Researcher: The target is the exonuclease domain of human ISG20L2, and the site is a surface loop with its neighbouring helices. The binder is an antibody Fv.

Target sequence: PRKMVAIDCEMVGTGPKGHVSSLARCSIVNYNGDVLYDEYILPPCHIVDYRTRWSGIRKQHMVNATPFKIARGQILKILTGKIVVGHAIHNDFKALQYFHPKSLTRDTSHIPPLNRKADCPENATMSLKHLTKKLLNRDIQVGKSGHSSVEDAQATMELYKLVEVEWEEHLARNPP

Starting antibody: VH: QVQLVQSGAEVKKPGASVKVSCKASGYTFTDYYMHWVRQAPGQGLEWVGFIDPDSGGTFYAQKFEGRVTMTRDTSISTAYMELSRLRSDDTAVYYCARGDYSYGYEFDLWGRGTLVTVSS VL: QAVLTQPPSVSGAPGQRVTISCTGSSSNIGAGYDVYWYQQLPGTAPKLLIYDNSNRPSGVPDRFSGSKSGTSASLAITGLQAEDEADYYCQSYDSYLEAWVFGGGTQLTVL

A model of the two together, with the target as the first chain:
Amino acid sequence: PRKMVAIDCEMVGTGPKGHVSSLARCSIVNYNGDVLYDEYILPPCHIVDYRTRWSGIRKQHMVNATPFKIARGQILKILTGKIVVGHAIHNDFKALQYFHPKSLTRDTSHIPPLNRKADCPENATMSLKHLTKKLLNRDIQVGKSGHSSVEDAQATMELYKLVEVEWEEHLARNPP
Amino acid sequence: QVQLVQSGAEVKKPGASVKVSCKASGYTFTDYYMHWVRQAPGQGLEWVGFIDPDSGGTFYAQKFEGRVTMTRDTSISTAYMELSRLRSDDTAVYYCARGDYSYGYEFDLWGRGTLVTVSS
Amino acid sequence: QAVLTQPPSVSGAPGQRVTISCTGSSSNIGAGYDVYWYQQLPGTAPKLLIYDNSNRPSGVPDRFSGSKSGTSASLAITGLQAEDEADYYCQSYDSYLEAWVFGGGTQLTVL
């Protein structure tokens, strides 16, 4: 069977008025939730807004952070050839400037059986926090000190496991 | 109504630069990559590069590194491709094409092309 | 050189079936990246014909079909019609080059 990982990223604001989202942390976990990668990442351009309330990123994290180009190479090496699970995962791939094959991508924000288990409309885009509370009885992203990308990646993998057999069979019958 | 409108044909001498524009309408400009693809007379399609209109980030095919610059102006939903130090083999129709933001693979909307002729 | 290899030309009579091959490598189609097909009528911009290997956009007749296997892909056209006379390009993504790559194009002639 093909190996599976989950990814989550945190962004800071760059560009004019800090409106551009740039990668500042990335966490990758394996199927069992073990951390394979967790690094603070220095964007190639000036950070205007650390967005700390959501990102958890502070100035001190950037002092020894891995430069984006190097971090990207490390991350892509881990992702290559694997099924990658995420939540609204296109944002993570965009921040990485990376294009993973659609057939190897799983987005927990767009899985109708997962929404059905949560008593949500099948076509609705639900937040990771909402699905995690409903289906795993856990509170994530608590407080105002920012999200943990490790915690979020682990939650994403657990959510996918709830529908994995059904969804993998669906994808096999309906190849992309 | 959903369309990409490109600037008109250009005739340039070797060594000059050309800047082609591509104005998007009928969709949210910053939600899609904007690719540039060229086609020399009687030849196939060649990818030049893209710009992410949201961030301004660019990626160029290695062949064009150092000679191509892609920019955009989000206030008027317009992307630009500038090619410098033109040679006669840069003569081609230059297309802009919209790519899906989620995966960036399919080019579902194309401009009509801008002919750039480079001759002495 | 085109990264993806296509025959330069194919031909068929009206009503017949033709196929156009697209051969890649382990860094593109073989890595799992999807294949897209474009039709280019004379004097016009390319038009998306097939996306995600086998899906048709709205307005593309079901006599156009695509498939992918291993490192190669194929476009099939059944019930060939005169208006199908065009150039056809396959496209994918190459992870080694980090670039969108096209086939060299196939000129379809309807006899």
């Amino acid at each position: 069977p093909r190996k599976m990982v989950a990814i989550d990223c945190e962004m800071v604001g760059t560009g004019p008025k800090g409106h551009v989202s740039s990668l500042a942390r990335c966490s990758i976990v394996n199927y069992n939730g073990d951390v394979l990668y967790d690094e603070y990442i220095l964007p190639p351009c000036h950070i205007v807004d650390y967005r700390t309330r959501w990102s958890g990123i502070r100035k001190q994290h950037m002092v020894n952070a891995t430069p984006f180009k190097i971090a990207r190479g490390q991350i892509l090496k881990i992702l290559t050839g694997k099924i990658v699970v995420g939540h609204a995962i296109h944002n993570d791939f965009k921040a990485l400037q990376y294009f993973h094959p659609k057939s190897l991508t799983r987005d927990t924000s767009h899985i109708p059986p997962l929404n059905r288990k949560a008593d949500c409309p099948e076509n609705a885009t639900m937040s990771l926090k909402h699905l995690t509370k409903k289906l795993l009885n856990r509170d994530i992203q608590v407080g105002k000190s920012g999200h943990s990308s490790v915690e979020d990646a682990q939650a994403t993998m657990e959510l996918y496991k709830l529908v994995e057999v059904e969804w993998e069979e669906h994808l096999a019958r309906n190849p992309p | 109504q959903v369309q990409l409108v490109q600037s008109g044909a250009e005739v340039k001498k070797p060594g000059a630069s050309v800047k082609v524009s591509c104005k998007a309408s009928g969709y949210t400009f910053t939600d899609y990559y904007m690719h540039w693809v060229r086609q020399a007379p009687g030849q196939g399609l060649e990818w030049v590069g893209f710009i992410d209109p949201d961030s301004g980030g660019t990626f160029y095919a290695q062949k064009f590194e150092g000679r191509v610059t892609m920019t955009r102006d989000t206030s008027i939903s317009t992307a630009y491709m500038e090619l410098s130090r033109l040679r006669s083999d840069d003569t081609a129709v230059y297309y802009c094409a919209r790519g899906d933001y989620s995966y960036g693979y399919e080019f579902d909307l194309w401009g009509r092309g801008t002919l750039v002729t480079v001759s002495s | 050189q085109a990264v993806l290899t296509q025959p330069p030309s194919v031909s068929g009579a009206p009503g017949q079936r033709v196929t156009i091959s697209c051969t890649g490598s382990s860094s593109n189609i073989g890595a799992g990246y999807d294949v897209y097909w474009y039709q280019q009528l004379p004097g016009t911009a390319p038009k998306l014909l097939i996306y995600d290997n086998s899906n048709r956009p709205s307005g593309v007749p079901d006599r156009f079909s695509g498939s992918k296997s291993g490192t190669s892909a194929s476009l099939a056209i059944t019930g060939l019609q005169a208006e199908d006379e065009a150039d056809y390009y396959c496209q994918s993504y190459d992870s080694y080059l980090e670039a969108w790559v096209f086939g060299g194009g196939t000129q379809l002639t309807v006899l």

Modeller: All structures and binding effects discussed here are computed predictions, not measurements. Heavy- and light-chain residues carry H: and L:, and unprefixed residues are the target's. Numbering is sequential along each chain, not by an antibody scheme. At the start, antibody aromatics surround Phe99, while acidic side chains pair with Arg72, Lys94 and Lys102. Each design is built on and compared with the best so far, the incumbent.

Researcher: What does swapping H: serine 102 to alanine in CDR-H3 do?

Modeller: It is predicted to impair binding severely. The serine only grazes His90, yet with alanine the antibody has no reliable placement. So faint a contact does not explain the cost of losing a hydroxyl.

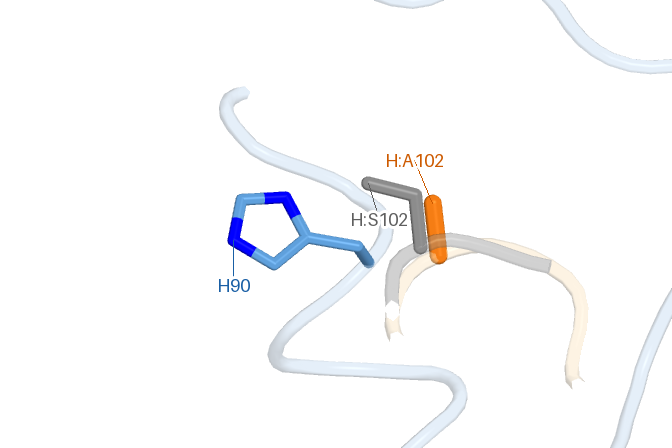
H: serine 102 to alanine beside His90, with the old side chain gray, the new one orange and target residues blue. Throughout, dashed lines are the polar contacts of just the one model drawn; the description keeps to bonds found in a majority of the models.

Researcher: What about H: glycine 99 to histidine in CDR-H3, with L: serine 95 to phenylalanine and L: tyrosine 96 to serine in CDR-L3?

Modeller: They are predicted to impair binding, though with some doubt. None of the old residues holds a steady contact, and of the new ones only L:Phe95 does, against Thr80. The antibody shifts, and Lys102 loses its salt bridge to H:Glu106 and its packing with H:Tyr105 and L:Asp52. The start remains the incumbent.

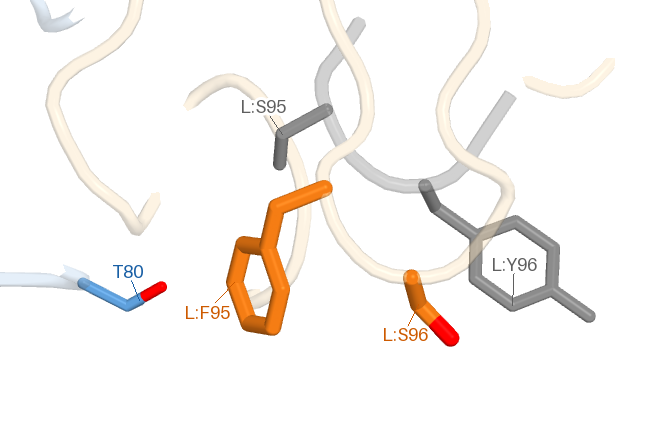
L: serine 95 to phenylalanine and L: tyrosine 96 to serine, with Thr80.

Researcher: And H: aspartate 54 to tryptophan in CDR-H2, plus L: tyrosine 36 to aspartate in CDR-L1?

Modeller: This pair is predicted to impair binding greatly. It removes the aspartate's salt bridge to Lys94 and the tyrosine's hydrogen bond to Lys102. Either loss could matter, but the new complex is too uncertain to interpret.

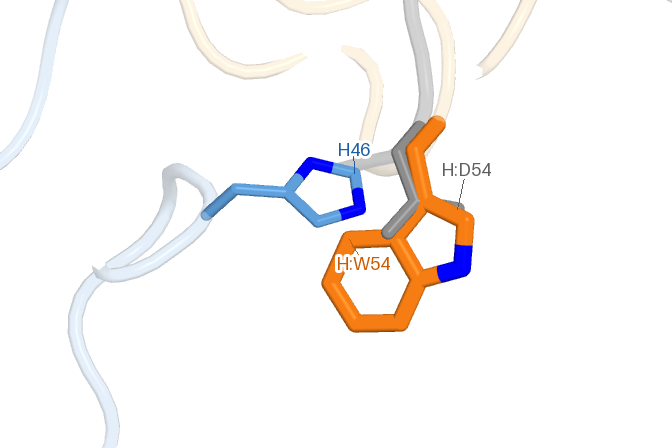
H: aspartate 54 to tryptophan, with His46 and the old binder laid onto the new pose.

Researcher: Suppose H: phenylalanine 50 to tryptophan in CDR-H2 accompanies H: serine 102 to alanine.

Modeller: That is predicted to improve binding greatly, and it becomes the incumbent. H:Phe50 rests on Phe99, whereas the larger indole spans both Phe99 and Gln97. H:Ala102 settles against His90, and L:Gly32 gains a backbone hydrogen bond to Ser103, although Lys102 again loses its H:Glu106 salt bridge and some packing. Since alanine alone fares badly, the tryptophan likely drives the gain, perhaps by filling out the aromatic pocket.

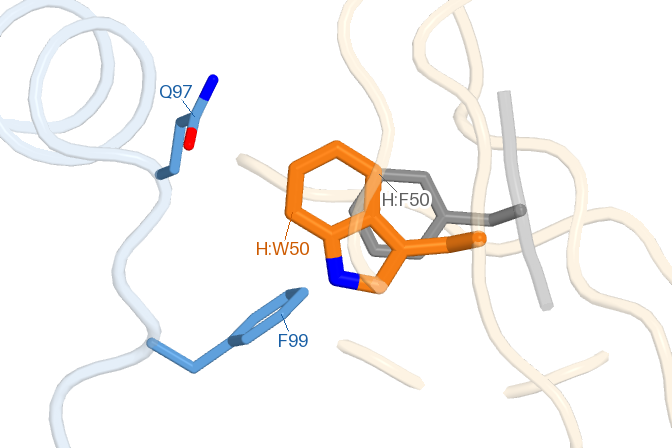
H: phenylalanine 50 to tryptophan, with Gln97 and Phe99.

Researcher: How do L: glycine 32 to phenylalanine, L: asparagine 53 to isoleucine and L: tryptophan 100 to leucine fare, one in each light-chain CDR?

Modeller: They are predicted to impair binding sharply. L:Phe32 trades glycine's bond to Ser103 for packing on Arg2, Pro101 and Leu104. L:Ile53 loses a faint touch on Pro176, and L:Leu100 lacks tryptophan's hold on Phe99. The antibody moves, forming some new contacts but taking H:Trp50 off Phe99. Disrupting that pocket is a plausible cause, though no swap is isolated.

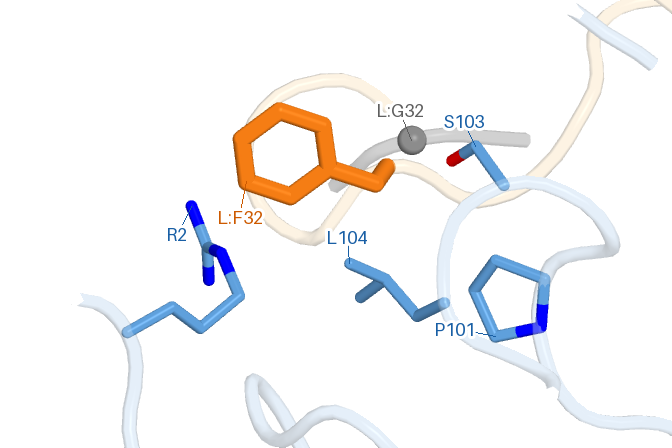
L: glycine 32 to phenylalanine, with Arg2, Pro101, Ser103 and Leu104.

Researcher: Take H: tyrosine 103 to glutamine in CDR-H3, with L: alanine 31 to valine and L: aspartate 34 to tryptophan in CDR-L1.

Modeller: These are predicted to impair binding heavily. In the incumbent, H:Tyr103 has a backbone hydrogen bond to Lys102, L:Ala31 brushes Pro101 and Leu104, and L:Asp34 brushes Lys102 and Pro176. Added bulk may crowd the target loop, but no dependable pose emerges to show it.

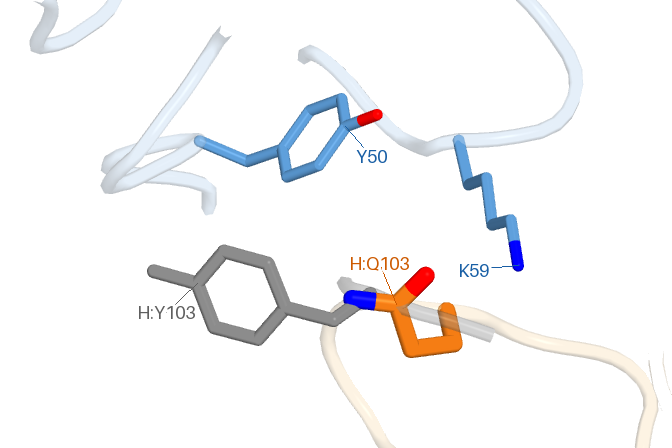
H: tyrosine 103 to glutamine, with Tyr50, Lys59 and the old binder laid onto the new pose.

Researcher: What of H: aspartate 31 to asparagine in CDR-H1, L: serine 95 to isoleucine and L: tyrosine 96 to serine?

Modeller: The design is predicted to improve binding slightly, and all three swaps carry forward. L:Ile95 lies against Tyr98, where serine has no lasting contact. The other two positions stay unengaged, so the added hydrophobic packing is the likeliest explanation, but unproven.

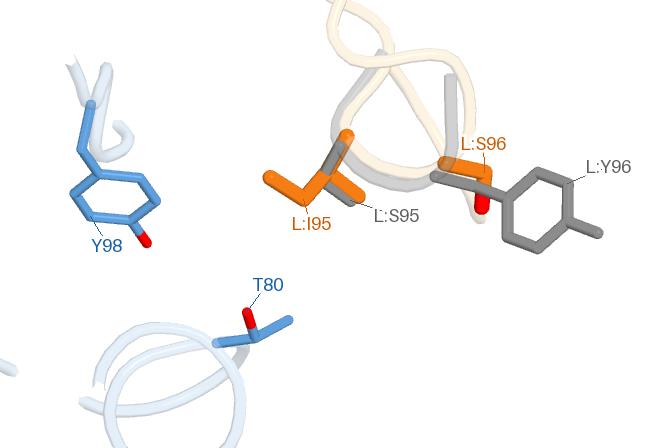
L: serine 95 to isoleucine and L: tyrosine 96 to serine, with Thr80 and Tyr98.

Researcher: Consider H: tyrosine 33 to isoleucine in CDR-H1, H: tyrosine 105 to leucine in CDR-H3, and L: glycine 32 to phenylalanine and L: tyrosine 33 to alanine in CDR-L1.

Modeller: Together they are predicted to impair binding severely. All three tyrosines press on Phe99. L:Tyr33 also covers His100 and Pro101 and hydrogen-bonds to the Phe99 backbone, while H:Tyr105 bonds to the His100 backbone and L:Gly32 to Ser103. The swapped antibody cannot be placed reliably, plausibly because smaller aliphatic groups replace neither the rings nor their hydroxyls.

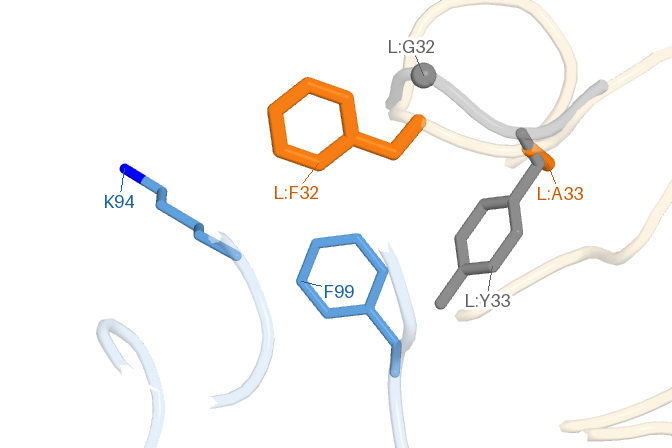
L: tyrosine 33 to alanine and L: glycine 32 to phenylalanine, with Lys94, Phe99 and the old binder laid onto the new pose.

Researcher: What happens with H: alanine 102 to serine and L: aspartate 34 to glutamate?

Modeller: Predicted binding is about unchanged, so the incumbent stays. Aspartate only skims Lys102, while the longer glutamate packs against Pro101 and Lys102 and hydrogen-bonds to the backbone of Lys102 and Ser103. H:Ser102 keeps the His90 contact, and H:Tyr101 gains a hydrogen bond to Lys94. Extra contacts need not bring a gain.

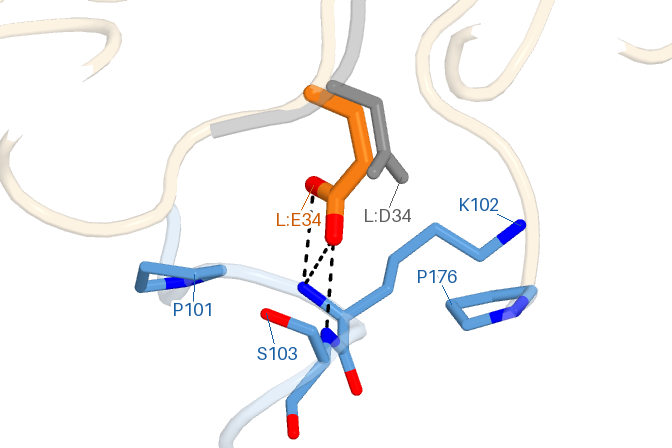
L: aspartate 34 to glutamate, with Pro101, Lys102, Ser103 and Pro176.

Researcher: And H: alanine 102 to serine with L: glycine 32 to alanine?

Modeller: Binding is predicted to stay level, and neither swap is kept. L:Ala32 exchanges the Ser103 hydrogen bond for packing on Pro101 and Leu104, perhaps an even trade. H:Ser102 again sits on His90, suggesting either small residue serves once H:Trp50 is present.

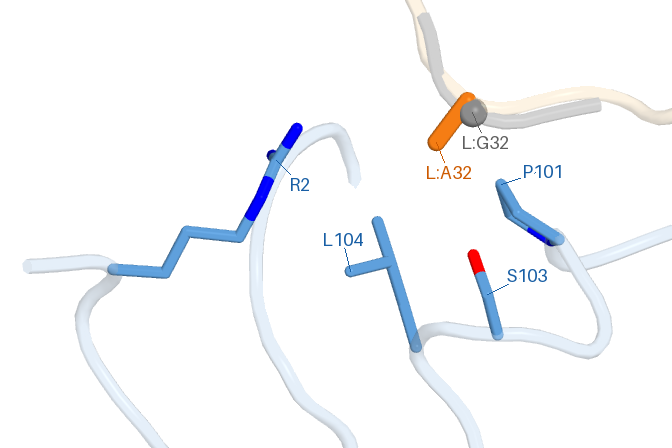
L: glycine 32 to alanine, with Arg2, Pro101, Ser103 and Leu104.

Researcher: How about H: serine 55 to leucine in CDR-H2, H: tyrosine 101 to valine in CDR-H3 and L: tyrosine 93 to tryptophan in CDR-L3?

Modeller: That combination is predicted to impair binding greatly. H:Ser55 grazes Val20, and leucine adds only glancing contacts with His19 and Lys94. L:Trp93 stays on Phe99. H:Val101 scarcely reaches Lys94, which the tyrosine lies against, H:Asp54 loses its salt bridge there, and H:Trp50 leaves Gln97. These losses may outweigh new packing by H:Tyr103 on Phe93 and Thr105.

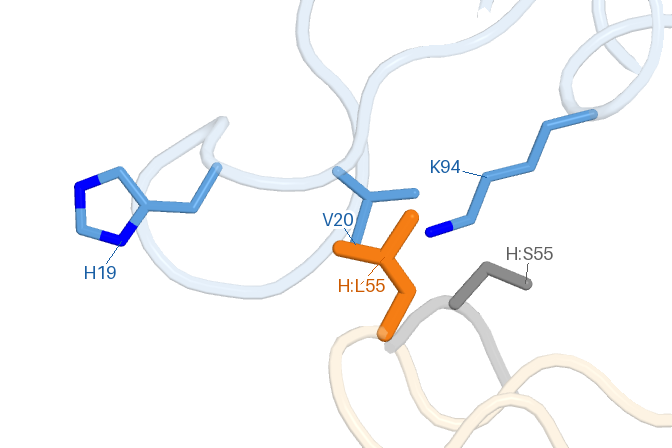
H: serine 55 to leucine, with His19, Val20 and Lys94.

Researcher: What if H: alanine 102 to serine and L: aspartate 34 to glutamate join two CDR-L2 swaps, L: serine 54 to asparagine and L: asparagine 55 to lysine?

Modeller: This is predicted to improve binding slightly, making it the incumbent. L:Glu34 again grips the loop backbone, H:Ser102 meets His90, and H:Tyr101 bonds to Lys94. Those two swaps alone are neutral, which points to the CDR-L2 pair, but the contacts don't explain why. L:Asn54 is as unengaged as the serine, and L:Lys55 leaves a faint Pro176 contact to sit near the like-charged Lys102.

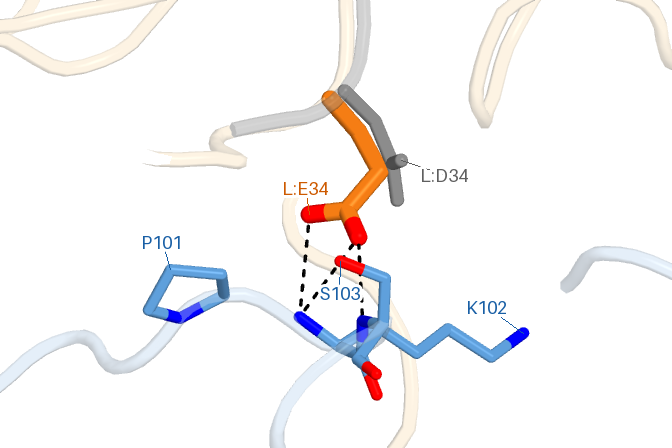
L: aspartate 34 to glutamate, with Pro101, Lys102 and Ser103.

Researcher: What does L: lysine 55 to leucine do?

Modeller: It is predicted to leave binding much the same, so lysine stays. The like-charge pairing disappears, and L:Leu55 and L:Asn54 both engage Pro176, while H:Tyr103 loses its packing on His110. The repulsion may simply cost little.

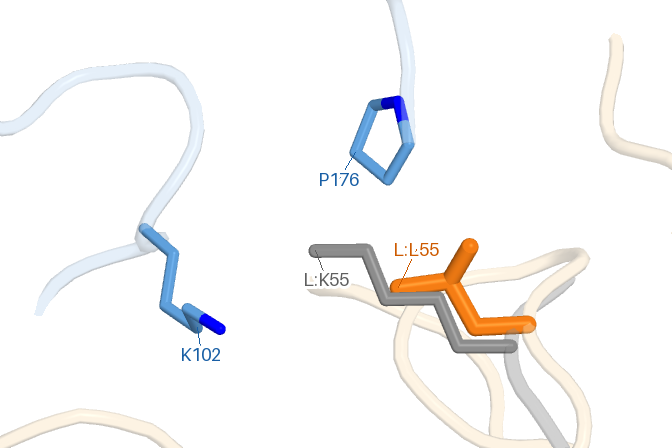
L: lysine 55 to leucine, with Lys102 and Pro176.

Researcher: And H: tyrosine 105 to methionine?

Modeller: Predicted binding hardly moves, and the incumbent stands. Methionine still covers Phe99 but loses the bond to the His100 backbone. The H:Asp54 salt bridge and H:Tyr101 hydrogen bond to Lys94 also go, as does the bond from H:Tyr103 to Lys102. Hydrophobic cover seems to matter more here than the hydroxyl.

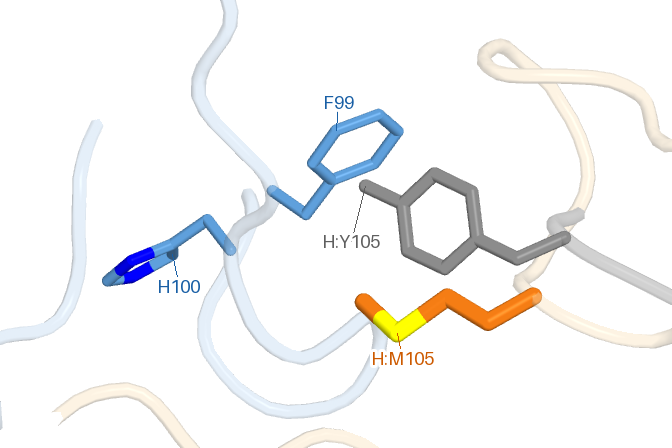
H: tyrosine 105 to methionine, with Phe99 and His100.

Researcher: Which design is best overall?

Modeller: The incumbent, with H:Asn31, H:Trp50, L:Glu34, L:Asn54, L:Lys55, L:Ile95 and L:Ser96. Together these are predicted to improve binding greatly over the start, with a confidently modelled interface.

Final antibody: VH: QVQLVQSGAEVKKPGASVKVSCKASGYTFTNYYMHWVRQAPGQGLEWVGWIDPDSGGTFYAQKFEGRVTMTRDTSISTAYMELSRLRSDDTAVYYCARGDYSYGYEFDLWGRGTLVTVSS VL: QAVLTQPPSVSGAPGQRVTISCTGSSSNIGAGYEVYWYQQLPGTAPKLLIYDNNKRPSGVPDRFSGSKSGTSASLAITGLQAEDEADYYCQSYDISLEAWVFGGGTQLTVL

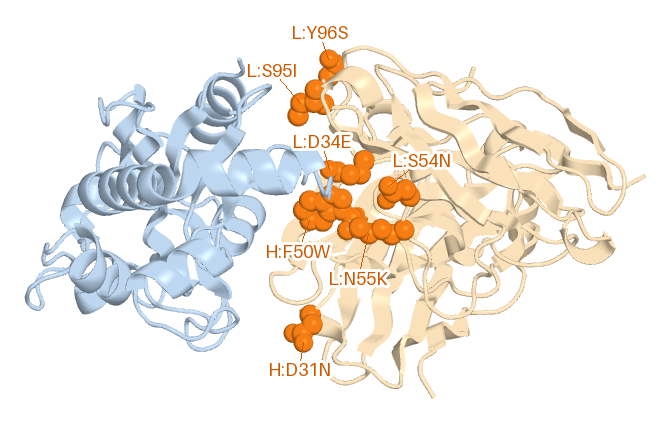
The whole final complex, with the target pale blue, the binder pale orange and side chains that differ from the start as orange spheres.

Researcher: So what does this target want from a binder?

Modeller: The predictions favor an aromatic pocket around Phe99, built from H:Tyr33, L:Tyr33, L:Tyr93, L:Trp100 and, with the clearest support, H:Trp50, which also reaches Gln97. H:Tyr105 completes it, though methionine serves too. They favor keeping H:Tyr101 and the acidic H:Asp52 and H:Asp54 around Lys94, with L:Asp52 at Lys102 and L:Glu98 at Arg72, although not every salt bridge is essential. Small side chains suit the places held by H:Ser102 and L:Gly32, either acid suits that of L:Glu34, and hydrophobic L:Ile95 may add a little at Tyr98.

They disfavor stripping rings from around Phe99 or Lys94 and putting bulky aromatics in place of L:Gly32, L:Glu34 or H:Asp54. Those warnings come from combined swaps, so each position's share remains uncertain.